# Reshaping a nanobody against a Rhodococcus 2Fe-2S protein

The target, a 2Fe-2S iron-sulfur cluster-binding protein from Rhodococcus: MTIINYMAQDGSNHSVRLSDGESLMRGALRAGVPGMVAECGGDLTCGTCHVYISEDWLDRAGTRTGDEEELLDLMEDVRNVSRLACQITVRDDMEGLTVVVANNE

The starting binder, a 121-residue nanobody: QVQLQESGGGLVQAGGSLRLSCAASGRTDSILIMGWFRQAPGTEREFVAAIYKAVGVTYYADSVKGRFTISIDKAKNTVYLQMNSLKPEDTAVYYCAALEKGNINGDWDYWGQGTQVTVSS

Here is the predicted structure of the unmutated complex.
Amino acid sequence: MTIINYMAQDGSNHSVRLSDGESLMRGALRAGVPGMVAECGGDLTCGTCHVYISEDWLDRAGTRTGDEEELLDLMEDVRNVSRLACQITVRDDMEGLTVVVANNE
Amino acid sequence: QVQLQESGGGLVQAGGSLRLSCAASGRTDSILIMGWFRQAPGTEREFVAAIYKAVGVTYYADSVKGRFTISIDKAKNTVYLQMNSLKPEDTAVYYCAALEKGNINGDWDYWGQGTQVTVSS
Repeated sequence: MTIINYMAQDGSNHSVRLSDGESLMRGALRAGVPGMVAECGGDLTCGTCHVYISEDWLDRAGTRTGDEEELLDLMEDVRNVSRLACQITVRDDMEGLTVVVANNE
Repeated sequence: QVQLQESGGGLVQAGGSLRLSCAASGRTDSILIMGWFRQAPGTEREFVAAIYKAVGVTYYADSVKGRFTISIDKAKNTVYLQMNSLKPEDTAVYYCAALEKGNINGDWDYWGQGTQVTVSS
């Protein structure tokens, strides 16, 4: 069980406890985090689980897959810290990781 | 520990502009996000704007989009709120807030004491 923080665009911060193997997208959906739309449910056919990860995790949260990077390249407001939350599976060393929920609506 | 100090509040006529500043001191390298909230008498505190410090991504409440701009001077650990086209409805105490990396409590970690903005018609 690992605590992940989600900063929503309405300024609310949501600390959510995730189970092993759960994606950051699933944790946010379960907790009702505003702005985690996840229209495709993690199938990489939409970009509505876009988040910005904390910069100290840029090289530690896994790397974008080619499909993830291609989808991000079609989106607006993408930064080097942009990820699709469905592609990040929680790990124990991620305790206290903060992701900022992008404008997904 | 982080301390936040707001400045720049005051009285301005409707249609005017003000620039608020919030200087952060202490363990500022631990700060992930800085932002502004405001509270008018008899209302709940409301979100105004925030900026992801490291990359400059910004967020705005709908009520201020297009009129307010948040920015940061990272060298000074100071965030600014440029408020243009001010309306009487913008009258409030404005609070600076900061969120640290690794927060587990679900709230913003640090708050300033507030600076009064009054917009006269």

The site spanned target strands bearing Met7, Tyr52, Thr98 and Val100, along with neighbouring loops and a helix beginning at Glu55. All three of the nanobody's binding loops (CDRs) reached it. Numbering runs sequentially along each chain, without an antibody scheme.

All structures and binding changes here were computed, and none was measured. Each step altered the best design so far, called the parent.

## Step 1: K101E, G102Y, G106D

In CDR3, Lys101 formed a salt bridge with target Glu55, Gly102 only grazed the surface, and the Gly106 backbone hydrogen-bonded to target Ser15. Predicted binding with these changes improved, and the variant became the parent.

Glu101 hydrogen-bonded to target Ser54 and Thr98, Tyr102 bonded to target Trp57 while lying against Gly96 and Leu97, and Asp106 engaged target Ser15. This broader grip probably outweighed the lost bonds to target Glu55 and the like charge of nearby target Asp56.

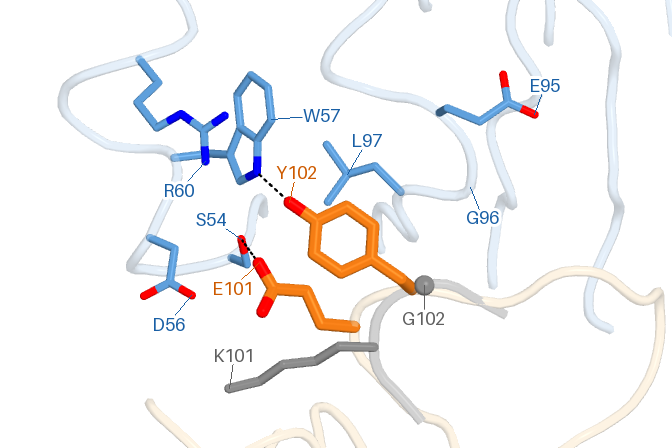
K101E and G102Y beside target Ser54, Asp56, Trp57 and Leu97, with old side chains gray, new ones orange and target residues blue. Throughout, dashed lines are the polar contacts of just the one model drawn; the text counts only contacts that most of the models share.

## Step 2: V57Y, Y59T, N103Y

Val57 rested on target Tyr52 and Arg79, Tyr59 covered target Met7, Gln9 and Val100, and Asn103 held target Asn5 and Gly96. With these changes in place, modelled binding was far weaker, so the parent stayed.

Tyr57 and Thr59 both hydrogen-bonded to target Gln9, but Thr59 fell short of the hydrophobic residues, and Tyr103 lacked the backbone bond to target Gly96. The new polar contacts were apparently a poor exchange.

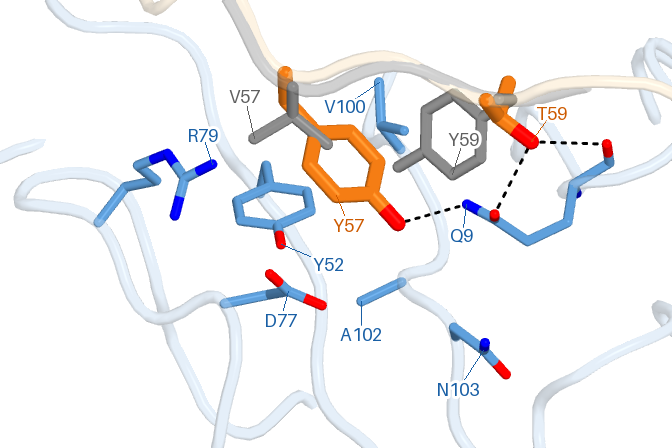
V57Y and Y59T with target Gln9, Tyr52, Arg79 and Val100.

## Step 3: D29F, E101K, Y102G

Asp29 in CDR1 had no steady partner, whereas Glu101 and Tyr102 gripped target Ser54, Trp57 and Thr98. Predicted affinity afterwards stood far below the parent's, and the changes were dropped.

The variant could not be placed reliably, so contacts offered no explanation. Undoing two changes from step 1 was a plausible cause, though Phe29 may have contributed.

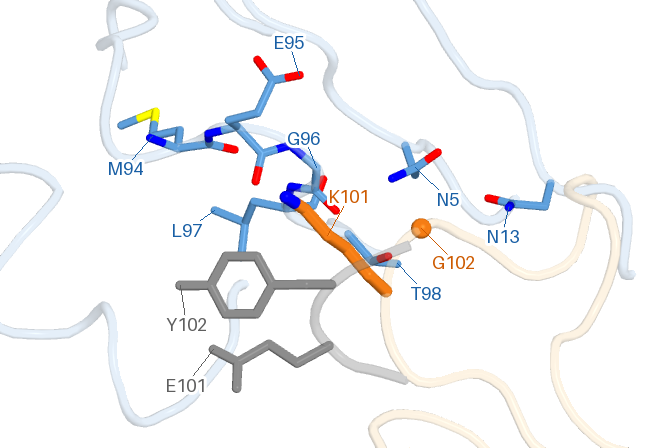
E101K and Y102G, laid onto the parent's pose, near target Gly96, Leu97 and Thr98.

## Step 4: Y52L, V57I, N105S

The binder's Tyr52 touched target Tyr52, Val81 and Val100 and bonded to the target Ile53 backbone. Val57 met target Tyr52 and Arg79, and the Asn105 backbone held target Asn13 and Ser15. What happened to predicted binding was that it went up, and all three changes were kept.

Leu52 retained only target Tyr52, Ile57 additionally reached target Asp77, and Ser105 preserved the backbone bonds. The Val55 backbone gained a bond to target Arg79, suggesting that CDR2 had settled more snugly.

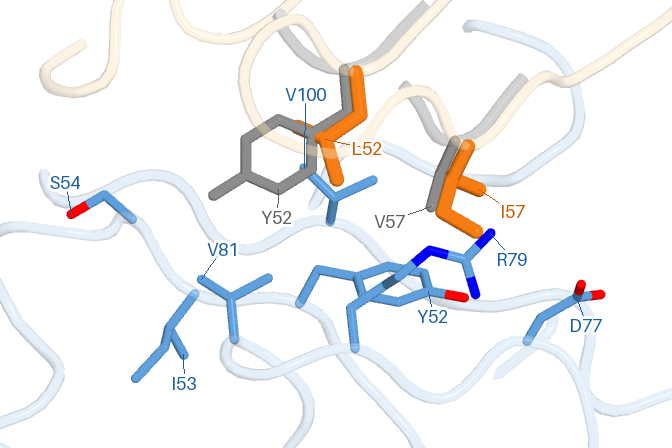
Y52L and V57I among target Tyr52, Asp77, Arg79 and Val81.

## Step 5: L32I, I33K, Y102N

Leu32 lay on target Ser54, Thr98 and Val100, Ile33 on target Met7 and Val100, and Tyr102 bonded to target Trp57. The modelling suggested that these changes loosened binding greatly, and they were discarded.

No trustworthy pose emerged. Burying a charged lysine in a hydrophobic patch would be costly, as might losing the tyrosine ring, but both remained conjecture.

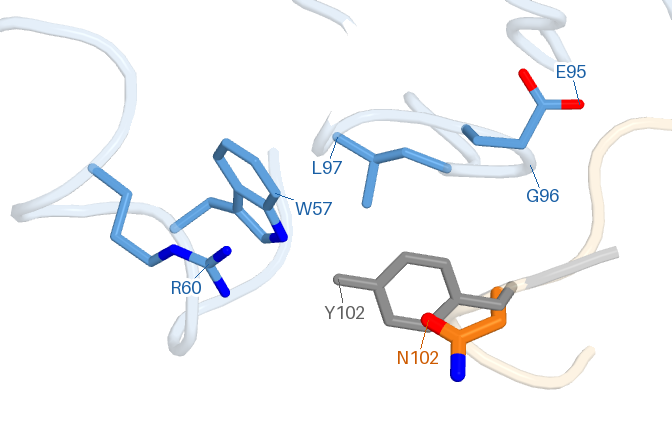
Y102N, superposed on the parent's pose, near target Trp57, Gly96 and Leu97.

## Step 6: L52M, E101V

Leu52 touched target Tyr52, and Glu101 sat against target Ser54, close to Asp56. This pair of changes tended to leave predicted binding alone, and the parent stood.

Met52 added target Val100, while Val101 shed the charge repulsion and kept the backbone bonds to target Thr98. Position 101 therefore seemed not to need an acid.

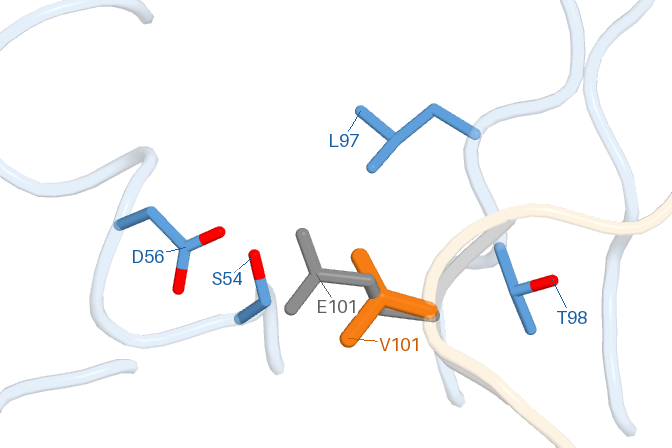
E101V with target Ser54, Asp56, Leu97 and Thr98.

## Step 7: I104N, S105Y

Ile104 merely brushed target Asn5 and Ser15, and the Ser105 backbone bonded to target Asn13 and Ser15. Computed binding with these changes held, and neither was adopted.

Asn104 found no lasting partner, and Tyr105 made the same backbone bonds, so these side chains probably mattered little.

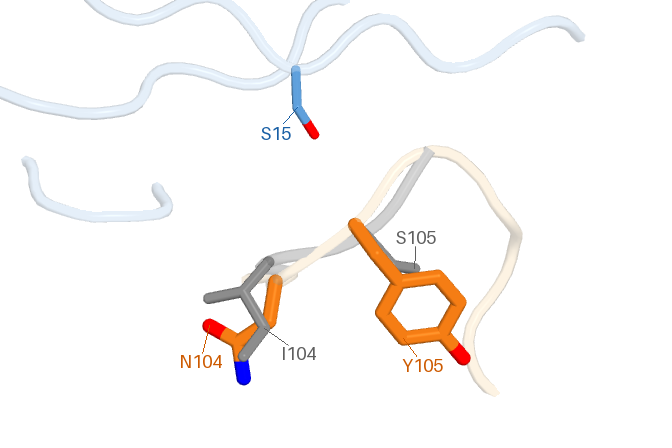
S105Y and I104N near target Ser15.

## Step 8: E101G, Y102R, N103Y

This CDR3 stretch contacted target Ser54 and Thr98 through Glu101, target Trp57 through Tyr102, and target Asn5 and Gly96 through Asn103. With the changes in place, predicted binding was weaker than for the parent, which was retained.

Gly101 kept a backbone bond to target Thr98, but Arg102 and Tyr103 hardly reached the surface, and the binder's Trp108 left target Met7. The loop had probably lost its seating.

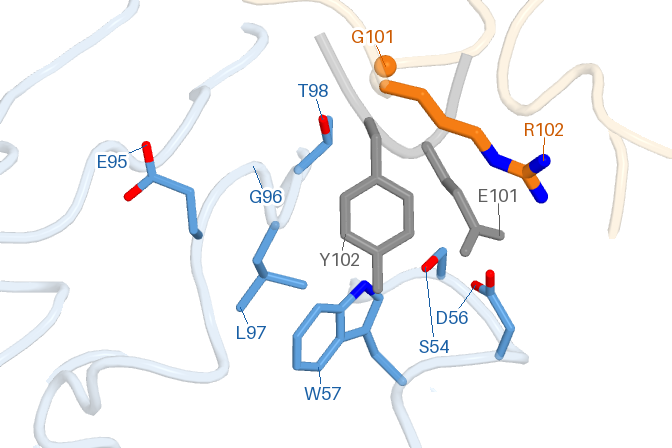
E101G and Y102R with target Ser54, Trp57, Gly96 and Thr98.

## Step 9: L32H, Y59D, S105N

Leu32 and Tyr59 shared target Val100, with Tyr59 also covering target Met7 and Gln9, while Ser105 bonded to target Asn13 and Ser15. Modelled affinity after these changes stood far below the parent's, and they were set aside.

His32 kept only target Thr98, and Asp59 only target Gln9. Since Asn105 preserved its backbone bonds, the likelier cause was putting polar groups where hydrophobic packing had been.

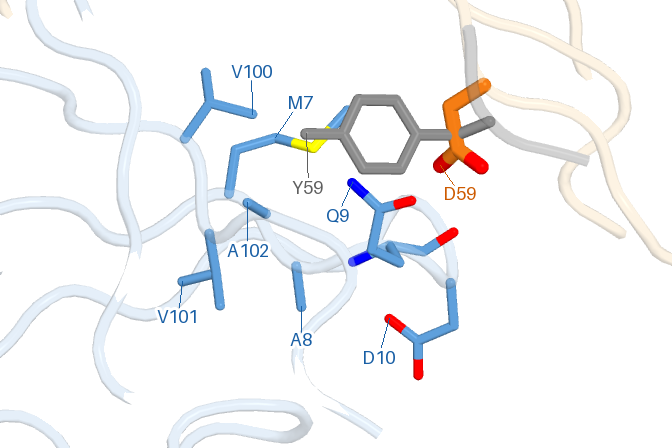
Y59D with target Met7, Gln9, Asp10 and Val100.

## Step 10: L32T, L99F, E101G

Leu32 spanned target Ser54, Thr98 and Val100, Leu99 touched target Met7 and Asn13, and Glu101 paired its backbone with target Thr98. Predicted binding went down sharply, leaving the parent in place.

Phe99 reached further, to target Asn5 and Thr98, but Thr32 scarcely made contact and Gly101 bonded to target Asn5 instead. A bulky ring combined with two smaller side chains may have shifted the binder's fit.

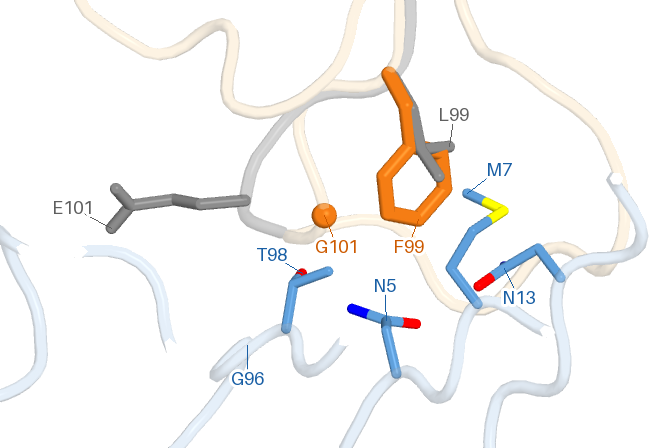
E101G and L99F near target Asn5, Met7 and Thr98, with the parent laid onto the new pose.

## Step 11: A54S, S105M, D107L

Ala54 leaned on target Glu55, Ser105 bonded to target Asn13 and Ser15, and Asp107 skimmed target Asn13. The modelled complex suggested essentially unchanged binding, and the parent stayed.

Ser54 kept its contact, and the Leu107 backbone took up a bond to target Asn13 as Met105 gave one up. Small gains and losses apparently cancelled.

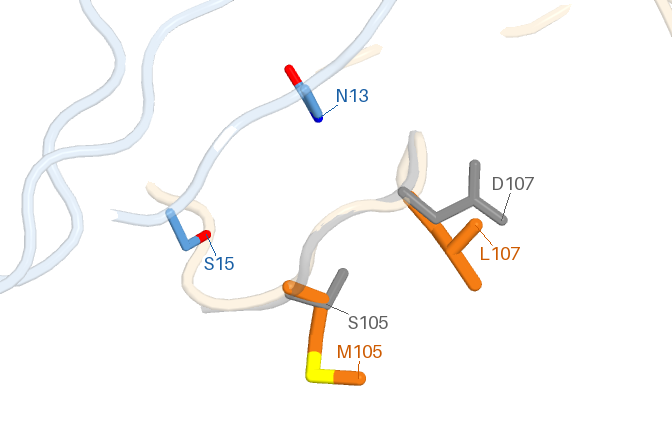
S105M and D107L beside target Asn13 and Ser15.

## Step 12: I57V, Y102G

Ile57 lay against target Tyr52, Asp77 and Arg79, and Tyr102 engaged target Trp57, Gly96 and Leu97. These reversions to the starting residues worsened predicted binding and were not kept.

Val57 no longer reached target Asp77, and Gly102 offered only a backbone bond to target Gly96. At least one of the larger side chains thus appeared useful.

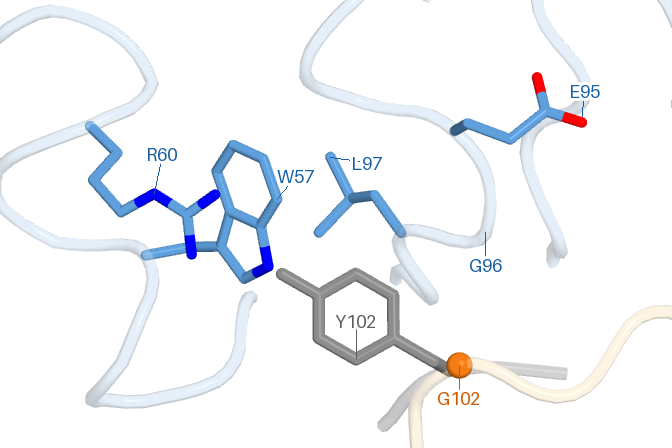
Y102G with target Trp57, Gly96 and Leu97.

## Step 13: A54N, L99T

Ala54 touched target Glu55, and Leu99 rested on target Met7 and Asn13. Predicted binding with these changes worsened greatly, so the parent remained.

The pose was too uncertain to read contacts from. The shorter, more polar Thr99 might have covered target Met7 poorly, or Asn54 might have crowded the target helix.

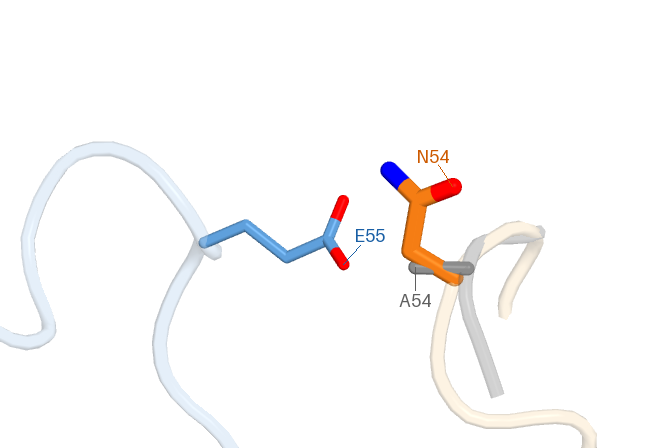
A54N, placed on the parent's pose, beside target Glu55.

## Step 14: L32M, I33V

In CDR1, Leu32 contacted target Ser54, Thr98 and Val100, and Ile33 contacted target Met7 and Val100. With both changes in place, modelled binding was stronger, and this became the parent.

Met32 kept leucine's partners and added target Ile53, while Val33 retained only target Met7. The flexible methionine probably fitted the surface better, perhaps helped by a smaller neighbour.

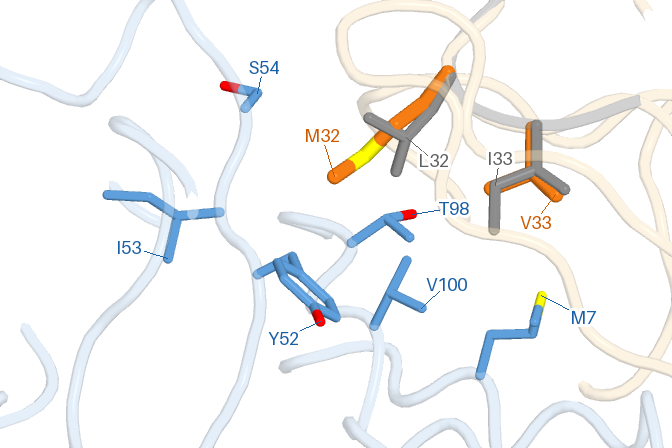
L32M and I33V among target Met7, Ile53, Ser54, Thr98 and Val100.

## Step 15: L52F, Y59F, S105Y

Leu52 now touched target Tyr52 and Val100, the Tyr59 hydroxyl bonded to the target Val101 backbone, and Ser105 held target Asn13 and Ser15. Predicted affinity afterwards stood below the parent's, and the changes were dropped.

Both phenylalanines kept the packing partners, but Phe59 could not form the hydrogen bond, and Val55 lost its bond to target Arg79. As Tyr105 was tolerated in step 7, the missing hydroxyl or the bulk at 52 was the likelier cause.

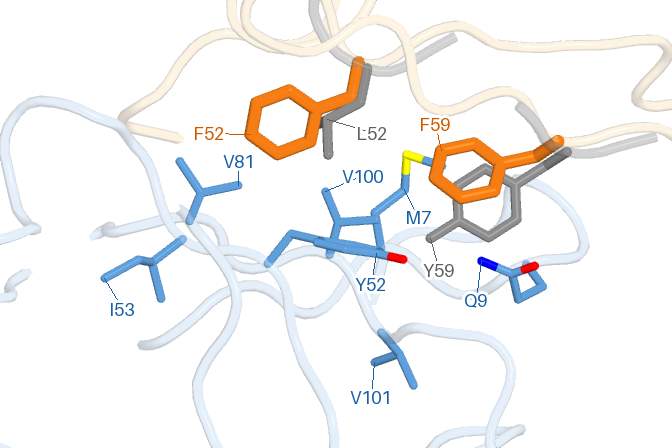
Y59F and L52F with target Met7, Tyr52, Val100 and Val101.

## Step 16: N103G, D107N

Asn103 lay on target Asn5 and paired its backbone with target Gly96, while the Asp107 backbone bonded to target Asn13. Computed binding stayed put, and so did the parent.

Gly103 made backbone bonds to target Asn5 and Gly96, and Asn107 only grazed target Asn13. At 103, the main chain seemed to do most of the work.

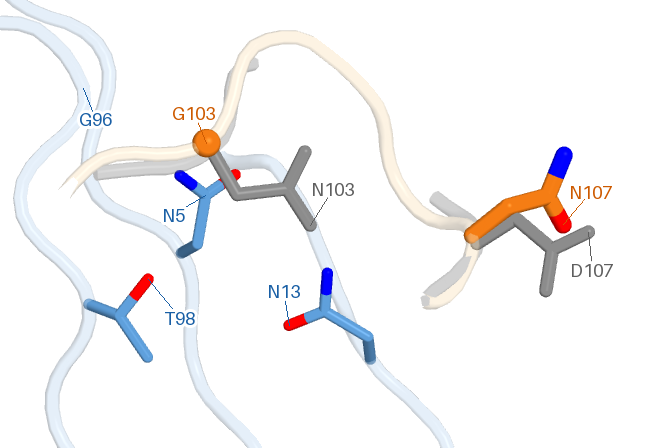
N103G and D107N near target Asn5, Asn13 and Gly96.

## The resulting design

The best design combined steps 1, 4 and 14, carrying L32M, I33V, Y52L, V57I, K101E, G102Y, N105S and G106D. It was predicted to bind far better than the start, with a confidently modelled interface.

Its sequence: QVQLQESGGGLVQAGGSLRLSCAASGRTDSIMVMGWFRQAPGTEREFVAAILKAVGITYYADSVKGRFTISIDKAKNTVYLQMNSLKPEDTAVYYCAALEEYNISDDWDYWGQGTQVTVSS

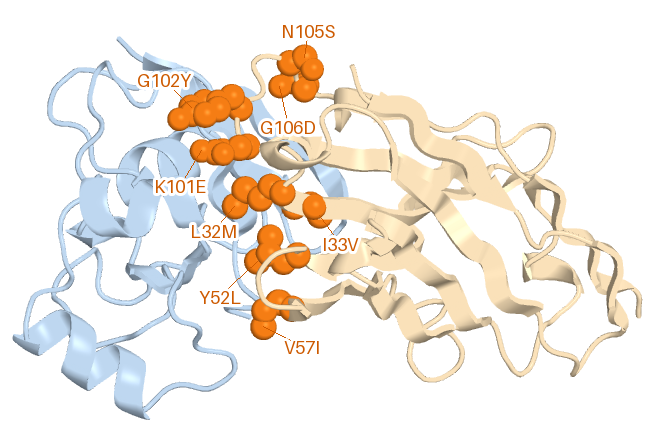
The whole final complex, with the target pale blue, the binder pale orange and side chains that differ from the start as orange spheres.

## What this target wants

Because changes always came in groups, preferences at single positions remained inferences. The predictions favoured hydrophobic cover over target Met7 and Val100, supplied by the binder's Met32, Val33, Tyr59, Leu99 and Trp108, with aliphatic residues at binder positions 52 and 57 against target Tyr52. They also favoured tyrosines at binder positions 59 and 102, each combining ring packing with a hydrogen bond. Every variant that removed either fared worse.

Much of CDR3 gripped target Asn13, Ser15, Gly96 and Thr98 through its backbone. Binder position 101 accepted glutamate or valine, 103 asparagine or glycine, and 104, 105 and 107 tolerated quite different side chains.

The binder changes to avoid, on these predictions, were polar or charged residues at 32, 33, 59 and 99, phenylalanine at 99, glycine at 101 and tyrosine at 103, all of which appeared only in variants expected to bind more weakly.